The target is a protein from a Euryarchaeota archaeon, annotated as containing an alkyl sulfatase C-terminal domain. Its binding site is largely helical, with adjoining strands and loops, and the binder is an antibody Fv.

Target sequence: MEIGEELRRTIEKFVGEVNNNERVQKLIRKWSSVVNIWGRDIDEGYILEVQNGKVISVRKAASKDDATVKVIGDTATLIRMFNGKEKIAHLYLDGVIETYGSERDQIVLDAIARLLWS

Starting antibody: VH: QVQLQESGPGLVKPSETLSLTCTVSGYFNWDFQILGWIRQPPGKGLEWIGSITGFEDTYYNPSLKTRVTISVDTSKNQFSLKLSSVTAADTAVYYCARLRPGRRRPRRPRVSAIIIWGQGTMVTVSS VL: QSALTQPPSASGSPGQSVTISCTGTSSDIGGYDYVSWYQQHPGKAPKLMIYEVSKRPSGVPDRFSGSKSGNTASLTVSGLQAEDEADYYCSSDDDSSVLVFGGGTKLTVL

Here is the predicted structure of the unmutated complex.
Amino acid sequence: MEIGEELRRTIEKFVGEVNNNERVQKLIRKWSSVVNIWGRDIDEGYILEVQNGKVISVRKAASKDDATVKVIGDTATLIRMFNGKEKIAHLYLDGVIETYGSERDQIVLDAIARLLWS
Amino acid sequence: QVQLQESGPGLVKPSETLSLTCTVSGYFNWDFQILGWIRQPPGKGLEWIGSITGFEDTYYNPSLKTRVTISVDTSKNQFSLKLSSVTAADTAVYYCARLRPGRRRPRRPRVSAIIIWGQGTMVTVSS
Amino acid sequence: QSALTQPPSASGSPGQSVTISCTGTSSDIGGYDYVSWYQQHPGKAPKLMIYEVSKRPSGVPDRFSGSKSGNTASLTVSGLQAEDEADYYCSSDDDSSVLVFGGGTKLTVL
Repeated sequence: MEIGEELRRTIEKFVGEVNNNERVQKLIRKWSSVVNIWGRDIDEGYILEVQNGKVISVRKAASKDDATVKVIGDTATLIRMFNGKEKIAHLYLDGVIETYGSERDQIVLDAIARLLWS
Repeated sequence: QVQLQESGPGLVKPSETLSLTCTVSGYFNWDFQILGWIRQPPGKGLEWIGSITGFEDTYYNPSLKTRVTISVDTSKNQFSLKLSSVTAADTAVYYCARLRPGRRRPRRPRVSAIIIWGQGTMVTVSS
Repeated sequence: QSALTQPPSASGSPGQSVTISCTGTSSDIGGYDYVSWYQQHPGKAPKLMIYEVSKRPSGVPDRFSGSKSGNTASLTVSGLQAEDEADYYCSSDDDSSVLVFGGGTKLTVL
């Protein structure tokens, strides 16, 4: 399986878990954002469009800068992160991933991860 | 918006320990934080003192390392500086700060920027 | 002693451009792209103007720009305005000292 395809499938699975988990949905009910998840080693990424807590679309990003809110890292790292195998805060502090955009969005993504994989 | 505010005594006697606290307010997750202390003697430049992560890893300026302790109390939304055995040379404005990480290298994470500064508090070391 | 070398002063007339240099070594500016610049008005805390050599945080005018070549970073202030009169500090991550600052440059608007 191509690693870019594995990233896409990982993100789609994560989106399904977000949209169908009642505790996550209660937490993020008022959250709207457009997030670019960008694999820097393959120059590919996916845009999550979130409206009022629901991820309403996942599309291929046109570039690293296709959204102002970004999570940038090596694709294998992003796959582990969105499968719950890595802590976002650890990756951020070690500079393994780069995050851009509001701190609120970073906190919300971390809170989702905690609810899904704790 | 994250905000930082220093507090502590403005006057410390020589040979004693300088103790400052920084209170963090606003939306934040302690696990994401790199927090630090910087000082500026009157009319002089900036000097980095040290930093602490939300996982309590500490990194100190080698010139101060033997005298400095930085700690965190997440239950009070605070982190602190203790600088022991002070002299007049330690008279300065002390700033607490939030740092942005760079990519990790052996032994420590890198620092790419100081993104938020406290207002600063003057500490005078005098008899 | 500052680990990074800046000129102690710089000046320009309104509307002109001024460039402030910051020279380090291969263990800091030359080795990594973690150069940042801070503006400090008298009695105030420093404010981040440039990070990662050339990036501007939100709210910083595009007349502030940064670059580097080898071991020397530069801050350029174009379209100089009266409120730009301040002290400017460069900073860099450093292999052994963790975080170092320049000695500061007093920018005067004539």

Binder residues are marked HC (heavy chain) or LC (light chain), and unmarked residues belong to the target. Numbering runs sequentially along each chain rather than following an antibody scheme. Every structure and binding outcome here is a computed estimate, and none has been measured. The starting antibody is the first running best.

Q: Are HC Phe32Trp, HC Pro101Met and HC Arg103Gly together predicted to raise, lower or preserve binding?

A: They lower it sharply. In CDR-H1, HC Phe32 rests against Ile88, Ala89, Tyr92, Gln106 and Asp110. In CDR-H3, HC Pro101 lies on Tyr92 and Leu93, while HC Arg103 sits near the similarly charged Arg40. The candidate cannot be placed reliably. Larger side chains may crowd the site, outweighing any relief from charge repulsion.

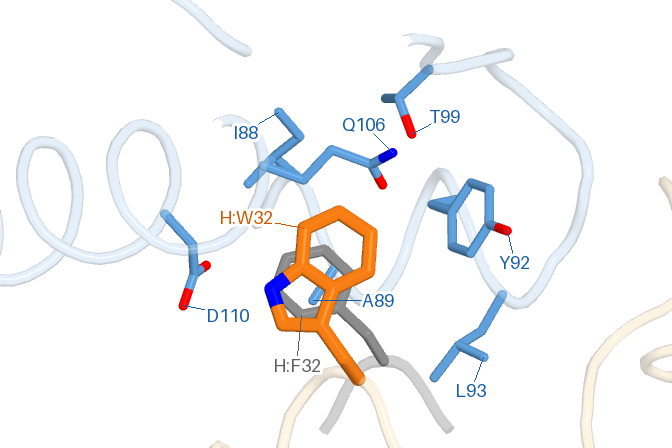
HC Phe32Trp near Ile88, Tyr92 and Asp110, with the old side chain gray, the new one orange and target residues blue. The close-ups each come from a single predicted structure, whose polar contacts are dashed; a bond that most other predictions lack is treated as absent in the text.

Q: Is combining HC Asn29Asp, HC Asp31Phe and HC Phe55Trp a predicted upgrade over the running best?

A: No, it's a large downgrade. In CDR-H1, HC Asn29 hydrogen-bonds to Asp110 and HC Asp31 forms a salt bridge with Arg114. HC Phe55, in CDR-H2, covers Ala89, His90 and Leu93. No dependable pose emerges. Placing an aspartate beside Asp110 could cause repulsion, though no mutation is tested alone.

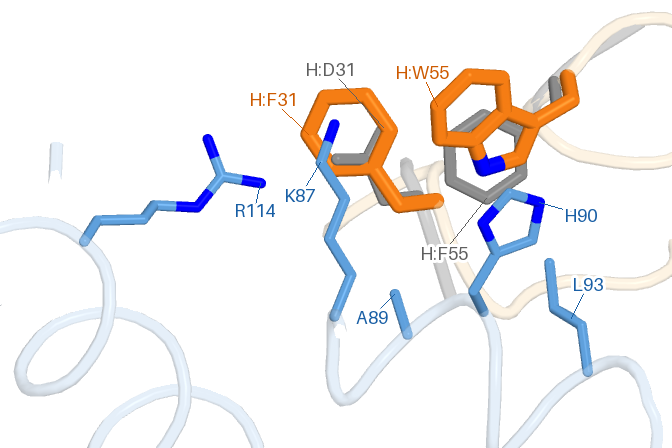
HC Phe55Trp and HC Asp31Phe, overlaid on the earlier pose, near His90, Leu93 and Arg114.

Q: How do HC Phe28Leu, HC Asp31Tyr and HC Gly102Arg change predicted binding?

A: They erode it badly. HC Phe28 in CDR-H1 only grazes Ile107, HC Asp31 pairs with Arg114, and HC Gly102 in CDR-H3 brushes Asp94 and Gly95. The candidate's placement is uncertain. Glycine may allow a loop shape that arginine cannot adopt, but the cause is unresolved.

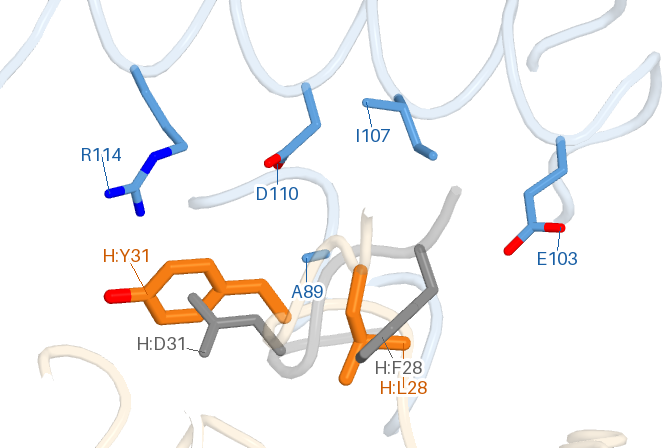
HC Asp31Tyr and HC Phe28Leu near Ile107, Asp110 and Arg114.

Q: Does HC Arg98Ala improve predicted binding, or is it a liability?

A: It's a serious liability. HC Arg98, at the base of CDR-H3, forms a salt bridge with Glu103. Alanine has neither the reach nor the charge for this, and no convincing complex remains. The arginine probably helps anchor the starting pose, and may also support its own loop.

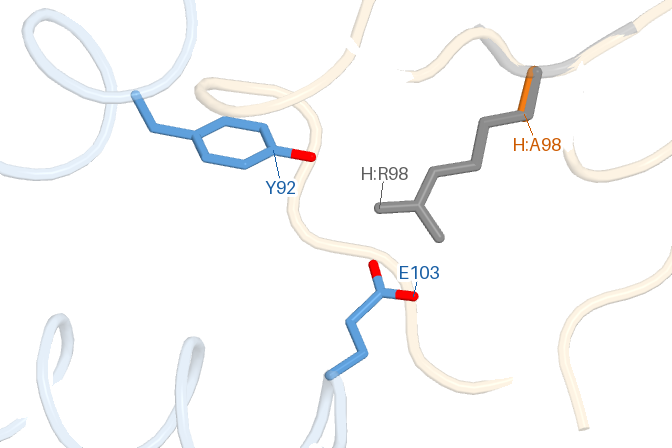
HC Arg98Ala, overlaid on the earlier pose, near Tyr92 and Glu103.

Q: Is the combination of HC Phe28Tyr, HC Arg98Leu and HC Pro101Gly an expected upgrade?

A: No, a steep downgrade. Besides altering a glancing contact with Ile107, it removes the charge facing Glu103 and the proline ring lying on Tyr92 and Leu93. The pose is again unreliable. Losing HC Arg98 could be enough, as the alanine suggests, and glycine may further loosen CDR-H3.

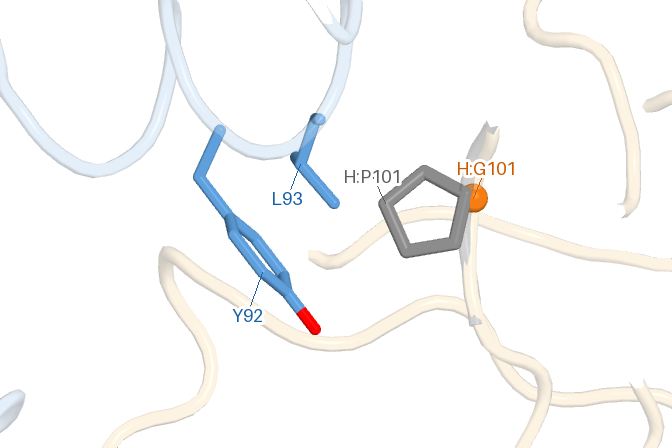
HC Pro101Gly, overlaid on the earlier pose, near Tyr92 and Leu93.

Q: Does HC Asp31Tyr alone weaken predicted binding?

A: No, it strengthens it greatly. The salt bridge to Arg114 gives way to packing against the same residue, and LC Glu52 gains a hydrogen bond to Tyr100. An aromatic ring can lie favorably along an arginine, which may explain part of the gain. The earlier loss involving this mutation therefore seems to depend on its companions. This candidate becomes the running best.

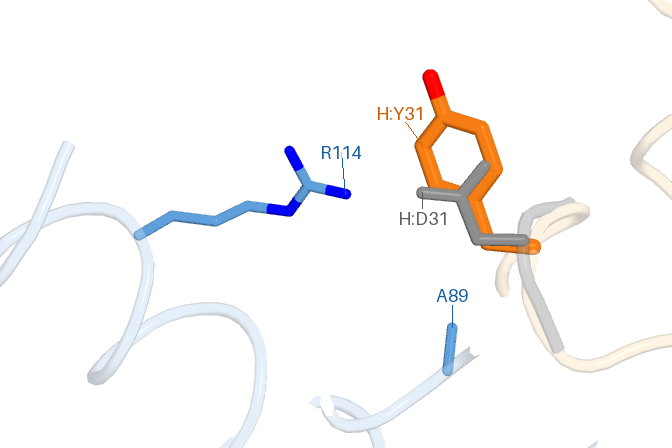
HC Asp31Tyr near Ala89 and Arg114.

Q: Are HC Phe32Gln, HC Thr53Val and HC Pro109His predicted to raise, lower or preserve binding?

A: They lower it. HC Gln32 keeps only Ala89 and Asp110 among the phenylalanine's partners. In CDR-H2, HC Val53 settles on Leu93, which threonine scarcely reached, and in CDR-H3, HC His109 adds a hydrogen bond to Asp94. Elsewhere, HC Tyr27 leaves the target's Arg104, HC Asn29 leaves Ile107, and HC Gln33 loses its hydrogen bond to Glu103. The losses apparently outweigh the gains.

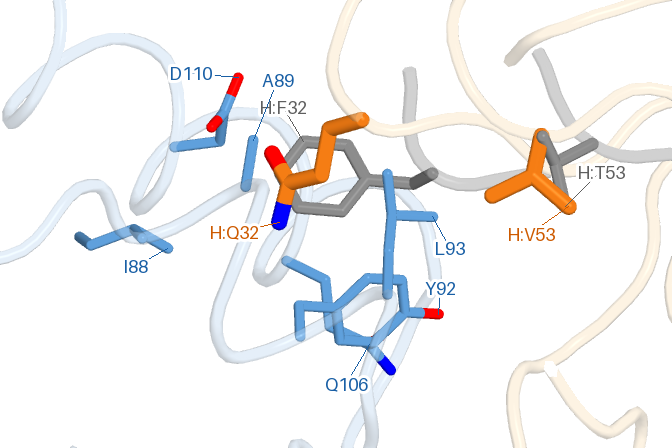
HC Phe32Gln and HC Thr53Val near Ala89, Leu93 and Asp110.

Q: Is combining HC Phe32Gln, HC Pro106Glu and HC Pro109His a predicted upgrade over the running best?

A: No, it's a major downgrade, with no trustworthy pose. The broad contact of the HC Phe32 ring is given up, along with two CDR-H3 prolines that have no lasting hold on the target. Prolines restrict the backbone, so replacing both might disturb the loop's shape.

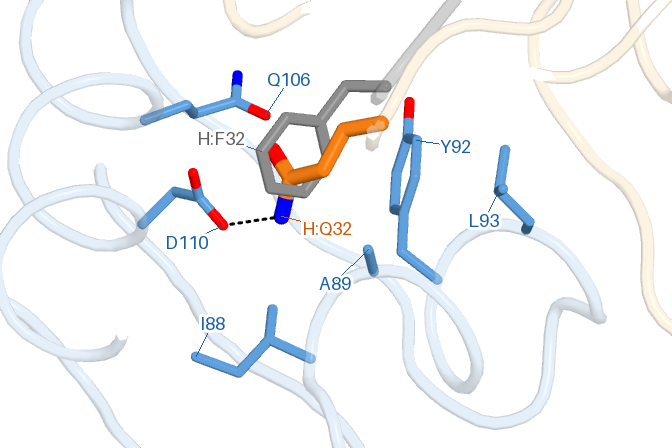
HC Phe32Gln near Ala89, Tyr92 and Asp110.

Q: How do HC Tyr31Glu, HC Phe32Gln and HC Thr53Val change predicted binding?

A: They boost it. HC Glu31 skims Ala89 and Leu93 where tyrosine lay on Arg114, and HC Val53 again meets Leu93. HC Gln32 rests on Ala89 and now hydrogen-bonds to Asp110, as do HC Tyr27 and HC Asn29. The backbone of framework residue HC Val2 bonds to Glu103.

The same contacts with the target's Arg104, Ile107 and Glu103 disappear as in the earlier glutamine and valine candidate. Here the polar network around Asp110 plausibly compensates, although no single mutation can take the credit. All three carry forward in the new running best.

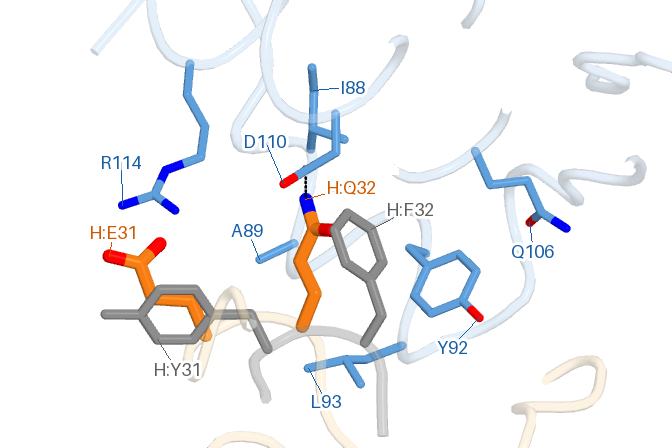
HC Phe32Gln and HC Tyr31Glu near Ala89, Asp110 and Arg114.

Q: Do HC Tyr27Trp, HC Arg100Lys and LC Ser58Leu improve predicted binding, or are they a liability?

A: They're a heavy liability. HC Tyr27 in CDR-H1 lies against Ile107, Asp110 and Ala111 and hydrogen-bonds to Asp110 and Arg114, whereas tryptophan retains only Ile107. In CDR-L2, LC Leu58 loses the serine's contact with Ser102. In CDR-H3, HC Lys100 preserves the arginine's contacts with Tyr100 and the Thr99 backbone. HC Glu31 gains packing on Ala89 and a salt bridge to Arg114, apparently too little to offset the losses.

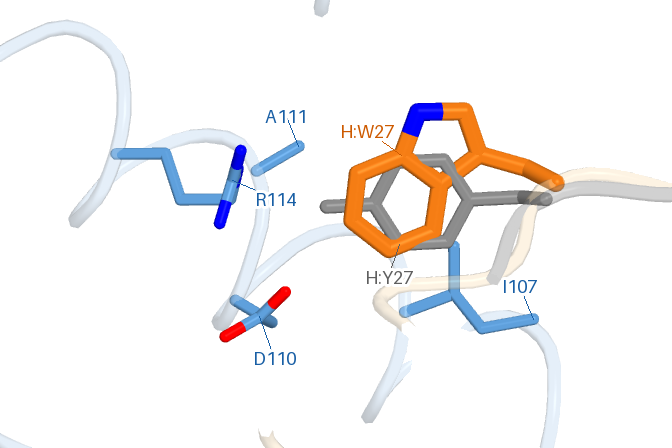
HC Tyr27Trp near Ile107, Asp110, Ala111 and Arg114.

Q: Is the combination of HC Phe55Met, LC Lys55Met and LC Ser97Thr an expected upgrade?

A: Yes, an upgrade. In CDR-L2, LC Met55 lies against Tyr100 as lysine did, and its uncharged side chain may suit that ring better. HC Phe55 has by now lost steady contact with the target, and methionine makes none either. Nor does either residue at LC 97 in CDR-L3. The contacts leave the gain unexplained, but all three mutations join the running best.

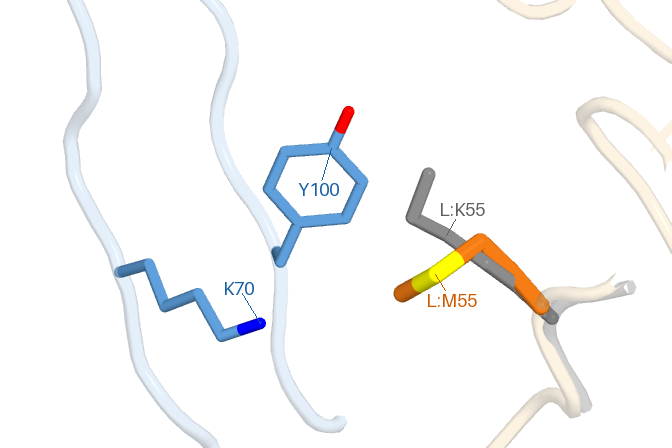
LC Lys55Met near Lys70 and Tyr100.

Q: Does HC Pro109His weaken predicted binding?

A: No, binding looks about the same. The proline just brushes Leu93 and Asp94, while histidine hydrogen-bonds to Asp94. That bond may merely repay the cost of shedding water or loosening the loop. The running best keeps its proline.

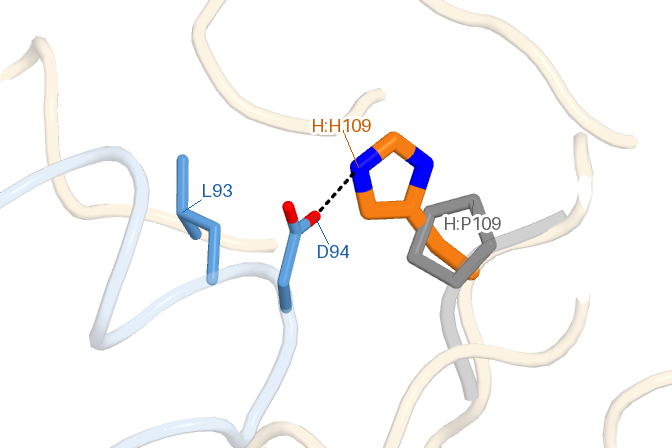
HC Pro109His near Leu93 and Asp94.

Q: Is HC Tyr27Asn predicted to raise, lower or preserve binding?

A: It lowers it sharply. Asparagine hardly reaches Ile107, giving up the tyrosine's packing and its hydrogen bond to Asp110. LC Ser58 also leaves Ser102, and LC Glu52 comes close to the similarly charged Glu98. Together with the tryptophan candidate, this suggests that the position needs both a ring and a well-placed hydroxyl.

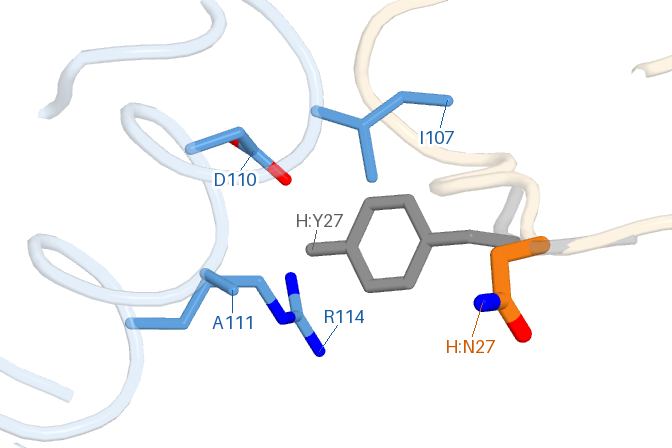
HC Tyr27Asn near Ile107, Asp110 and Ala111.

Q: Is combining HC Arg100Phe, HC Ile116Val and LC Glu52Tyr a predicted upgrade over the running best?

A: No, it's a severe downgrade. HC Arg100 hydrogen-bonds to the Thr99 backbone, HC Ile116 in CDR-H3 grazes Glu103, and LC Glu52 in CDR-L2 both packs against and hydrogen-bonds to Tyr100. The candidate has no reliable placement. Swapping two charged partners of this strand for bulky rings is a plausible cause.

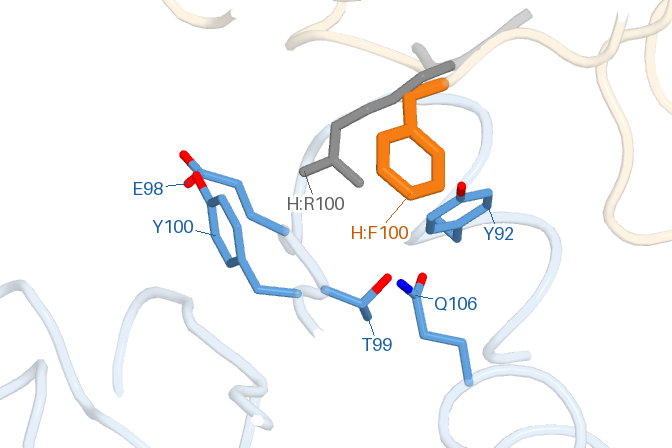
HC Arg100Phe near Glu98, Thr99 and Tyr100.

Q: How do HC Asn29His, HC Glu31Gln and HC Pro101Leu change predicted binding?

A: They erode it severely. HC Asn29 hydrogen-bonds to both Asp110 and Arg114, HC Glu31 rests on Ala89, and HC Pro101 lies on Tyr92 and Leu93. No credible pose remains. Histidine may not fit between the two charges, and leucine may reshape CDR-H3, but their effects cannot be separated.

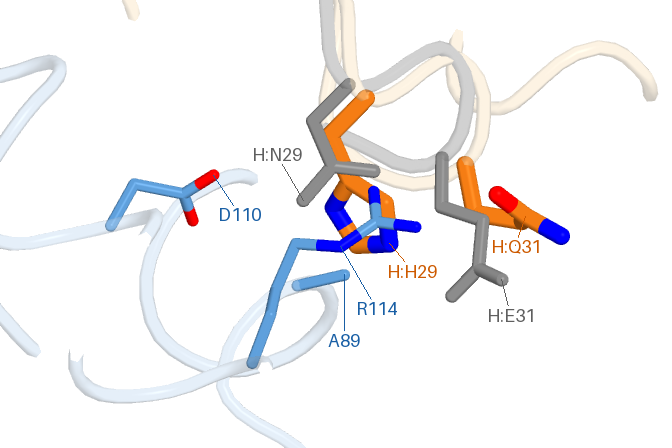
HC Asn29His and HC Glu31Gln, overlaid on the earlier pose, near Ala89, Asp110 and Arg114.

The best design overall carries HC Asp31Glu (by way of tyrosine), HC Phe32Gln, HC Thr53Val, HC Phe55Met, LC Lys55Met and LC Ser97Thr. It is predicted to bind far better than the start, with a confidently modelled interface.

Final antibody: VH: QVQLQESGPGLVKPSETLSLTCTVSGYFNWEQQILGWIRQPPGKGLEWIGSIVGMEDTYYNPSLKTRVTISVDTSKNQFSLKLSSVTAADTAVYYCARLRPGRRRPRRPRVSAIIIWGQGTMVTVSS VL: QSALTQPPSASGSPGQSVTISCTGTSSDIGGYDYVSWYQQHPGKAPKLMIYEVSMRPSGVPDRFSGSKSGNTASLTVSGLQAEDEADYYCSSDDDSTVLVFGGGTKLTVL

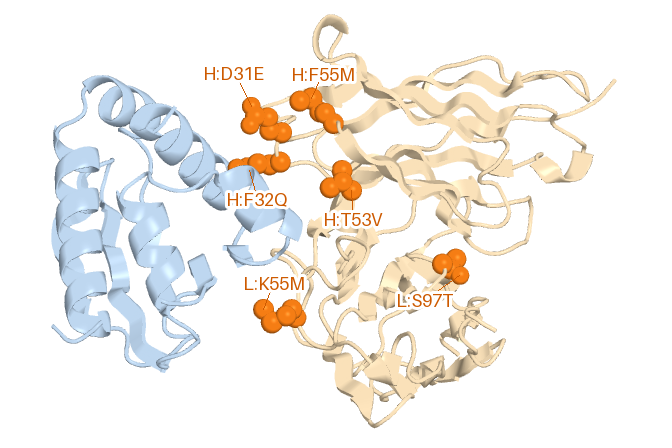
The final complex, with the target pale blue, the binder pale orange and side chains that differ from the start as orange spheres.

The predictions favor hydrogen-bond donors around Asp110: tyrosine at HC 27, which also covers Ile107 and Ala111, asparagine at HC 29 and, alongside its companion mutations, glutamine at HC 32. Against Tyr92 and Leu93, they favor compact nonpolar side chains, supplied by HC Pro101 on both and by HC Ile34 and HC Val53 on Leu93. HC Arg104 holds Asp94 through a salt bridge and a backbone bond, though it is never varied. On the strand, HC Arg100 bonds to Thr99, while LC Tyr51, LC Glu52 and LC Met55 surround Tyr100.

The predictions argue against replacing HC Tyr27, or removing HC Arg98, at least in the starting pose. Every candidate that replaces HC Pro101 or HC Asn29 also fares much worse, though always with other mutations present. An added hydrogen bond or salt bridge does not guarantee a predicted gain, so it is best weighed against the contacts lost around it.